A nanobody against a glyoxalase family protein from Calditrichota

The surface covered by this nanobody runs from a helix, across a short loop, onto neighbouring beta strands that mix aromatic and basic side chains. It belongs to a Calditrichota protein of the glyoxalase/bleomycin resistance/extradiol dioxygenase family. All structures and binding effects described here are computed predictions, with no experimental measurement behind them.

Target sequence: MMVLIDEVLETCLYVNDIDVAEEFYSRLLNAAAYSRQGERHVFFRVGKTMLLLFNPDETGKPGSVPAHGARGPGHVAFTVSHARIDFWHARLRELDIEIEQEHDWPSGGKSIYFRDPFNNSLELATKDTWP

Starting nanobody: EVQLLESGGGLVQPGGSLRLSCAASGRTSDIFRMAWFRQAPGKERELVSEITRSGFTRYADSVKGRFTISRDNSKNTLYLQMNSLKPEDTAVYYCNAAASDGWRPTEYWGQGTLVTVSS

Here is the predicted structure of the unmutated complex.
């Protein structure tokens, strides 16, 4: 009997201001947060996956779960369809978010790169980026 | 340990306006989101609008441009300004609050206030 990991359940980014993170990601995702704990974290549901925003100053302390934390810019990509690429160009402009780079992958995939307020690298990418 | 009390419902003609209020009391410091839901007879309860502590708002497509959600933090009161009302807006409107000081939210509901839009 073979037992495998099914999929990535969650991903996270580190931020140093949970109020600012909540505001930015609520607007980007067009969704209210799933949950929040003070200055420690704010969580968002994105499809079937969770995006977890952590303050490493709080998550590095002893608590009910093992401590963790990282410094410096992280990276997350969100899946969008090819049909919505033009919408996202306009939406990012509406949100006053500067596009840092657009990339066409050999697979036919497309990516749009930008930053959150904490200098984390965010990406909107089509599924065929990873065939 | 959060109590929500709605008011402001009533009977109004099509094209009219109403303003709903929801007073929050009790342990309100952990509330990160408040919302209005509605339920018409024979239908499922649906989100009408929500607002977060930071001021992010979202509206159901059916009410965009007609309804405005707001809150007064000094009074712990949520509002819904409903303009250009239509018969299909007839429903019981519920105040909802999500509170969290942890991993999962606790949701609180009011008892609802009836809005009837009819000539």
């Amino acid at each position: 009997m073979m037992v495998l990991i099914d999929e990535v359940l969650e991903t996270c980014l580190y931020v140093n201001d949970i109020d600012v993170a909540e505001e930015f990601y609520s607007r980007l995702l067009n969704a209210a947060a799933y949950s929040r704990q003070g200055e420690r974290h704010v969580f968002f549901r994105v499809g079937k996956t969770m995006l977890l925003l952590f303050n490493p100053d709080e998550t590095g302390k002893p608590g009910s779960v093992p401590a963790h934390g990282a410094r410096g810019p992280g990276h997350v990509a969100f899946t969008v369809s090819h049909a919505r690429i033009d919408f996202w160009h306009a939406r990012l402009r509406e949100l006053d978010i500067e596009i840092e780079q657009e990339h066409d992958w050999p697979s036919g995939g497309k990516s749009i790169y930008f930053r959150d307020p904490f200098n984390n690298s965010l990406e909107l990418a089509t599924k065929d980026t990873w065939p | 340990e959060v109590q929500l009390l709605e008011s402001g419902g009533g009977l109004v003609q099509p094209g009219g306006s109403l303003r709903l209020s929801c007073a929050a009391s009790g342990r309100t410091s952990d509330i990160f989101r408040m919302a209005w839901f509605r339920q018409a007879p024979g239908k499922e309860r649906e989100l009408v609008s929500e607002i977060t502590r930071s001021g992010f708002t979202r509206y159901a497509d059916s009410v965009k441009g007609r309804f405005t959600i707001s809150r007064d933090n000094s009074k712990n009161t949520l509002y819904l300004q409903m303009n250009s009302l239509k018969p299909e807006d007839t429903a019981v409107y519920y105040c909802n609050a999500a509170a969290s000081d942890g991993w999962r939210p606790t949701e609180y509901w009011g008892q609802g206030t009836l809005v009837t839009v009819s000539s």

Residues are numbered sequentially along each chain, without an antibody numbering scheme. At the outset, the binder's CDR2 lies against the target's helix and loop, CDR1 covers target residues A32 to S35, and CDR3 meets the strands. Each variant is made from, and compared with, the parent sequence, meaning the best design up to that point.

In the D101Y variant, binding is predicted to be weaker than in the parent sequence. The CDR3 aspartate only grazes target R36 and Q37, yet with tyrosine the complex cannot be modelled reliably. Losing a negative charge near the arginine may matter, and the aspartate stays.

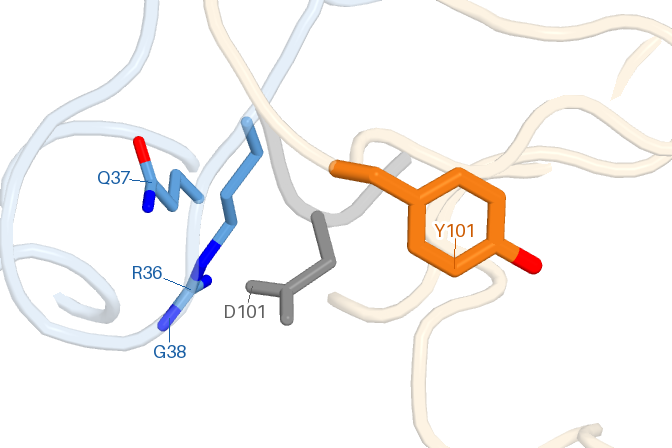
D101Y beside target R36, Q37 and G38, with the old side chain gray, the new one orange and target residues blue. Each close-up shows one of several predicted models, with close polar atoms joined by dashes; the description keeps to bonds found in a majority of the models.

Bearing W103Y in CDR3, the binder is predicted to hold the target more strongly. Both residues bond through their backbone to target S35 and rest against R40, H41 and F43. Tyrosine gives up contact with V65 but adds a hydrogen bond to R40, suggesting that a smaller ring with a polar tip suits this site. Binder S54 also gains contact with target E22, and S100 a hydrogen bond to S35. The change is carried forward.

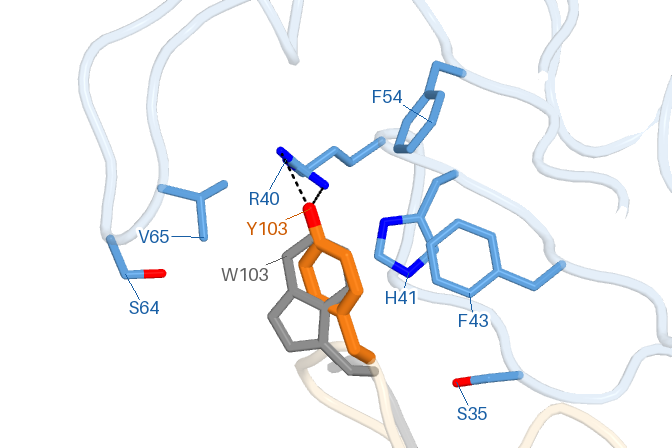
W103Y among target S35, R40, H41, F43 and V65.

The affinity of the A99L, G102Y, Y103W variant is estimated to be far below that of the parent sequence, and no dependable binding geometry emerges. Within CDR3, A99 has no lasting target contact, whereas G102 bonds through its backbone to target H41. A ring replacing that glycine could distort the loop, but the effect is not separated from the added leucine or the return to tryptophan. None is kept.

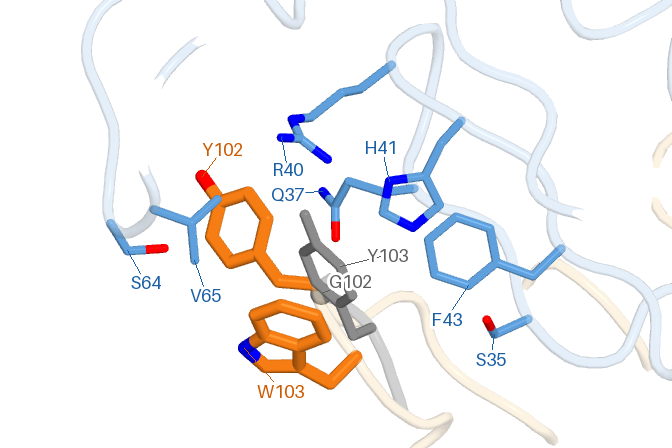
Y103W and G102Y with target S35, Q37, R40, H41 and F43.

With T52V, S54A and R104F, predicted binding goes up. In CDR2, valine keeps the threonine's contact with target A32 and reaches E22, while alanine keeps the serine's contacts with E22 and E23 and adds D19, although binder F56 loses touch with A32. In CDR3, phenylalanine replaces arginine against target Y34. Less polar side chains may be easier to bury here, but no single change can be credited. All three enter the parent sequence.

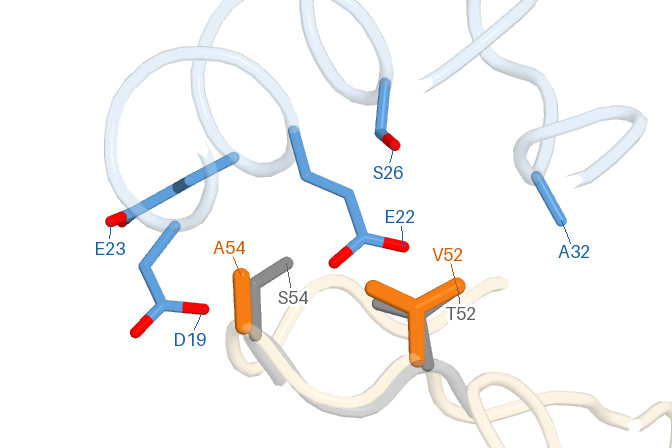
S54A and T52V near target D19, E22, E23, S26 and A32.

F56M is judged detrimental to predicted binding. The CDR2 phenylalanine spreads over target S26, R27, N30 and A31, where the helix gives way to the loop. Methionine retains only R27, and binder A54 loses D19 and E22. A flat, rigid ring seems to cover this patch better than a flexible chain, so phenylalanine remains.

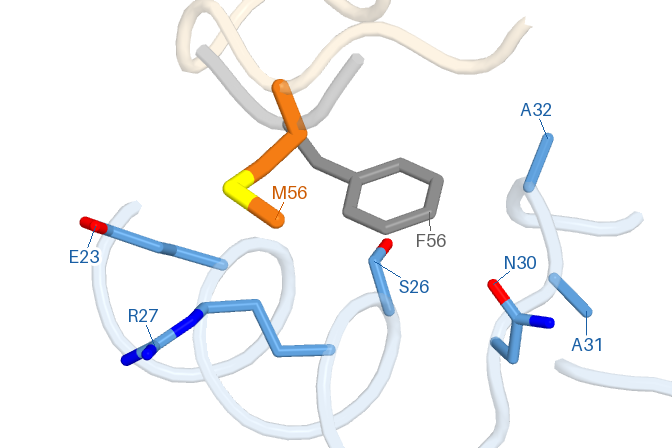
F56M against target S26, R27, N30 and A31.

Against the target, the F32L variant is predicted to perform better than the parent sequence. The CDR1 phenylalanine spans target A33 through R36, while leucine touches just A33 and S35. Elsewhere, binder R53 gains a salt bridge with target E22, S100 settles against S35, and G102 forms a backbone-to-backbone hydrogen bond with R36. Binder V52 loses E22, and A54 loses D19 and E22. The smaller residue may let the neighbouring loops seat differently, and it is adopted.

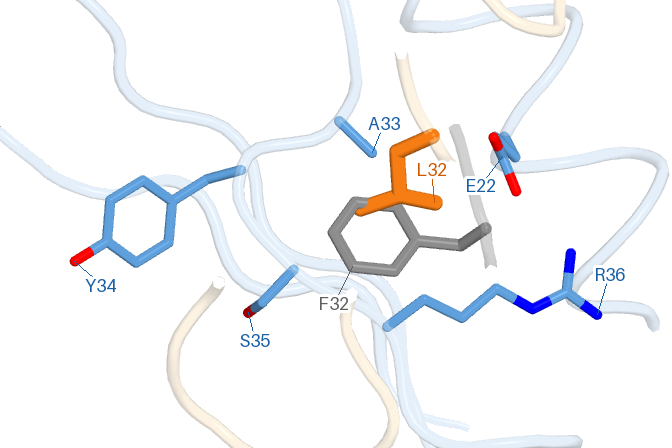
F32L alongside target A33, Y34, S35 and R36.

In the E107D variant, the modelled interaction is about as strong as in the parent sequence. Neither acid makes steady target contact from this CDR3 position, so shortening the side chain plausibly matters little. Binder F56 picks up target A31 without evident benefit, and glutamate is retained.

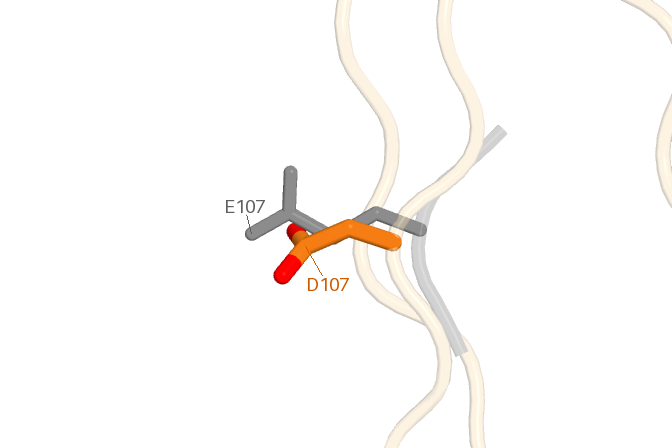
E107D, with no target residue close enough to be drawn.

Carrying D101L, the binder is expected to bind less strongly. Aspartate brushes target R36, Q37 and G38, leucine brushes R36 and Q37, and binder F56 again picks up A31. These contacts hardly explain the loss. As with tyrosine, the missing charge or an altered CDR3 shape may be responsible, and the change is dropped.

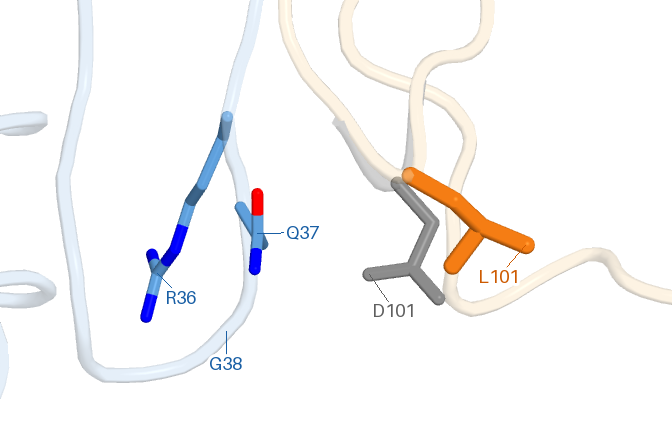
D101L beside target R36, Q37 and G38.

The F104S variant's affinity is estimated to be lower than that of the parent sequence. Phenylalanine lies against target Y34, whereas serine only skims Y34 and S35. It is probably too small to cover the tyrosine ring, and phenylalanine stays.

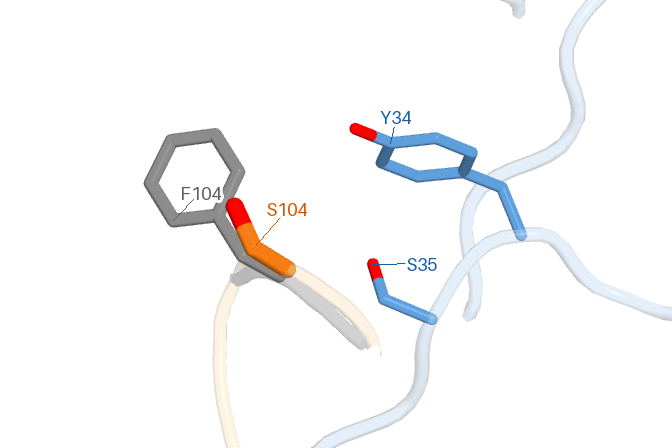
F104S next to target Y34 and S35.

With S100H, D101E and Y103R in CDR3, predicted binding falls sharply, and the binder cannot be placed with confidence. In the parent sequence, S100 touches target S35 and bonds to the R36 backbone, D101 is peripheral, and Y103 engages S35, R40, H41 and F43. Histidine may crowd the strand and arginine may be repelled by R40, but their shares are unknown. The set is discarded.

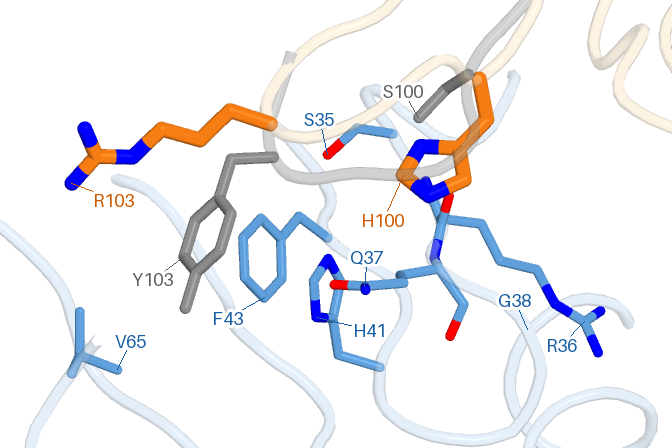
Y103R and S100H, laid onto the earlier design's pose, with target S35, R36, H41 and F43.

Together, R53E, A54Q and R58S in CDR2 are predicted to be strongly detrimental. Position 53 trades its salt bridge with target E22 for a like-charge encounter, although it no longer puts a positive charge near R36. Serine at 58 loses the arginine's hydrogen bond to the N30 backbone. Glutamine at 54 bonds to E22 and S26 and touches E23, where alanine only grazes S26, but this apparently cannot compensate. The parent sequence stands.

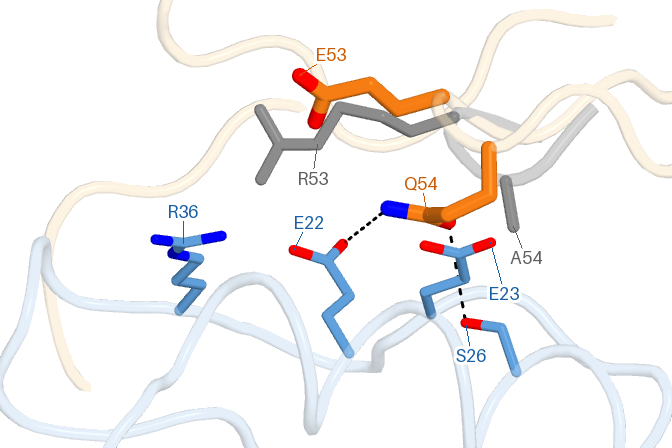
A54Q and R53E near target E22, E23, S26 and R36.

The S100K variant is predicted to perform far worse than the parent sequence. Serine fits against target S35 and bonds to the R36 backbone, while lysine yields no credible bound arrangement. A long, positive side chain probably has too little room beside this basic strand, so serine is kept.

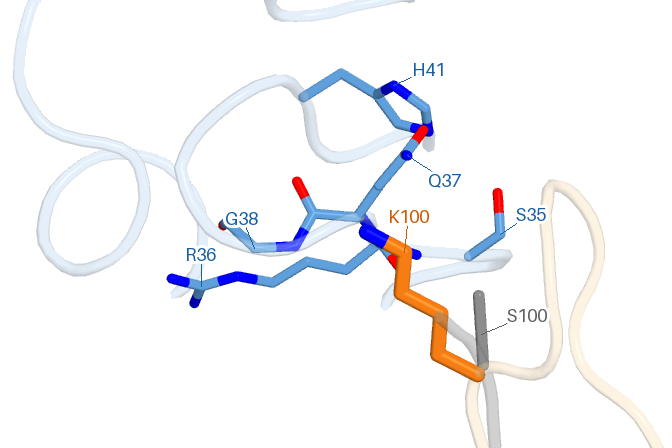
S100K, laid onto the earlier design's pose, with target S35, R36, Q37 and H41.

In the V52I, D101F, P105Y variant, computed binding is much weaker. Isoleucine preserves the contact with target A32, tyrosine preserves the proline's contact with Y34, and phenylalanine leans on Q37. However, binder S100 loses its bond to the R36 backbone and F104 leaves Y34. The added rings may reshape CDR3, though no change is isolated, and none is retained.

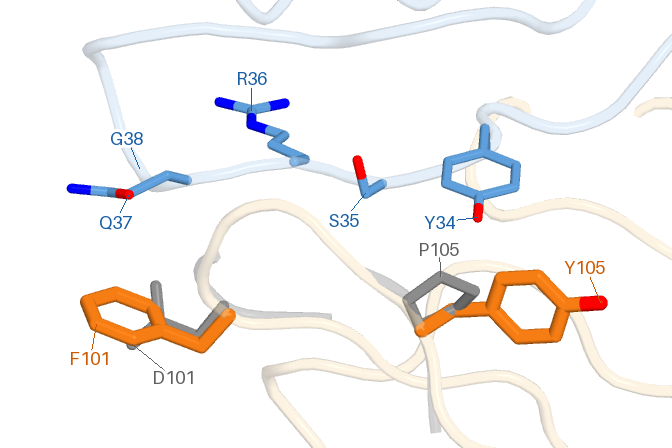
P105Y and D101F along target Y34, S35, R36 and Q37.

Bearing F104E, the binder is predicted to attach less strongly. Glutamate hydrogen-bonds to target Y34 in place of the phenylalanine's packing. Taken with the serine result, this suggests that covering the ring is worth more than offering it a polar partner. The change is set aside.

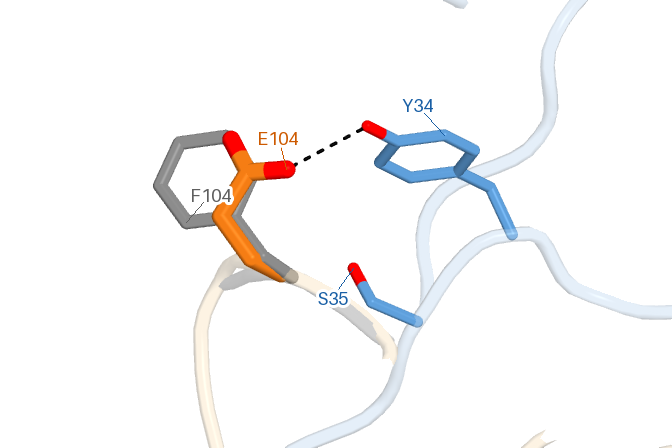
F104E next to target Y34 and S35.

Affinity with R58L, D101S and Y103K is estimated to be far lower than for the parent sequence. Leucine merely brushes target N30, where arginine bonds to the backbone, and serine at 101 remains peripheral. Lysine keeps the backbone bond to S35 but loses the tyrosine's contacts with R40, H41 and F43. Any of these changes could contribute, and all are left behind.

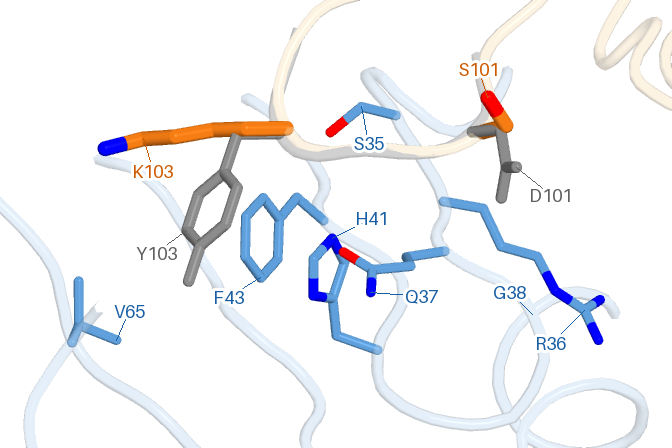
Y103K and D101S with target S35, R36, Q37, H41 and F43.

With D101L, G102Y and E107S, predicted binding drops steeply, and the modelled placement is unreliable. D101L is already unfavourable alone, and E107 has no steady target contact. G102 makes backbone bonds to target R36 and H41, which a bulky residue may disrupt, although G102Y is never tested by itself. The parent sequence is unchanged.

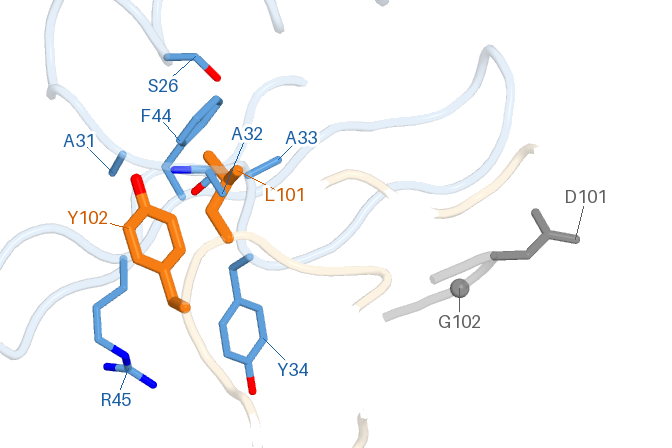
G102Y and D101L, laid onto the earlier design's pose, with target residues including A32, A33, Y34 and F44.

The best design overall carries F32L, T52V, S54A, W103Y and R104F. It is predicted to bind far better than the starting nanobody, with a confidently modelled interface.

Final nanobody: EVQLLESGGGLVQPGGSLRLSCAASGRTSDILRMAWFRQAPGKERELVSEIVRAGFTRYADSVKGRFTISRDNSKNTLYLQMNSLKPEDTAVYYCNAAASDGYFPTEYWGQGTLVTVSS

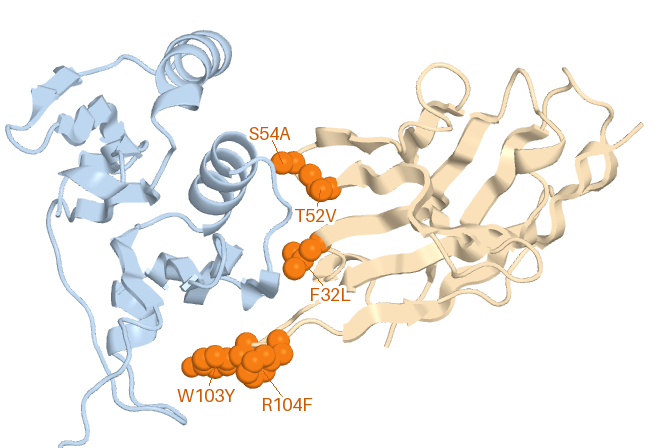
The final complex, with the target pale blue, the binder pale orange and side chains that differ from the start as orange spheres.

On the target's strands, the predictions favor a CDR3 with serine at 100 and glycine at 102, which hydrogen-bond with R36 and, for the glycine, H41. They favor tyrosine at 103 against R40, H41 and F43, phenylalanine at 104 beside P105 on target Y34, and aspartate at 101 despite its light contact. In CDR1, leucine is preferred to phenylalanine at 32. Across the helix and loop, the favored CDR2 has an aromatic ring at 56 over S26 and R27. With less individual evidence, it also has small nonpolar residues at 52 and 54, and arginines at 53 and 58 for target E22 and the N30 backbone. The predictions argue against added bulk at 100 to 102, positive charge at 100 or 103, small or acidic residues at 104, and an acid facing E22, though several of these cautions rest on combined changes.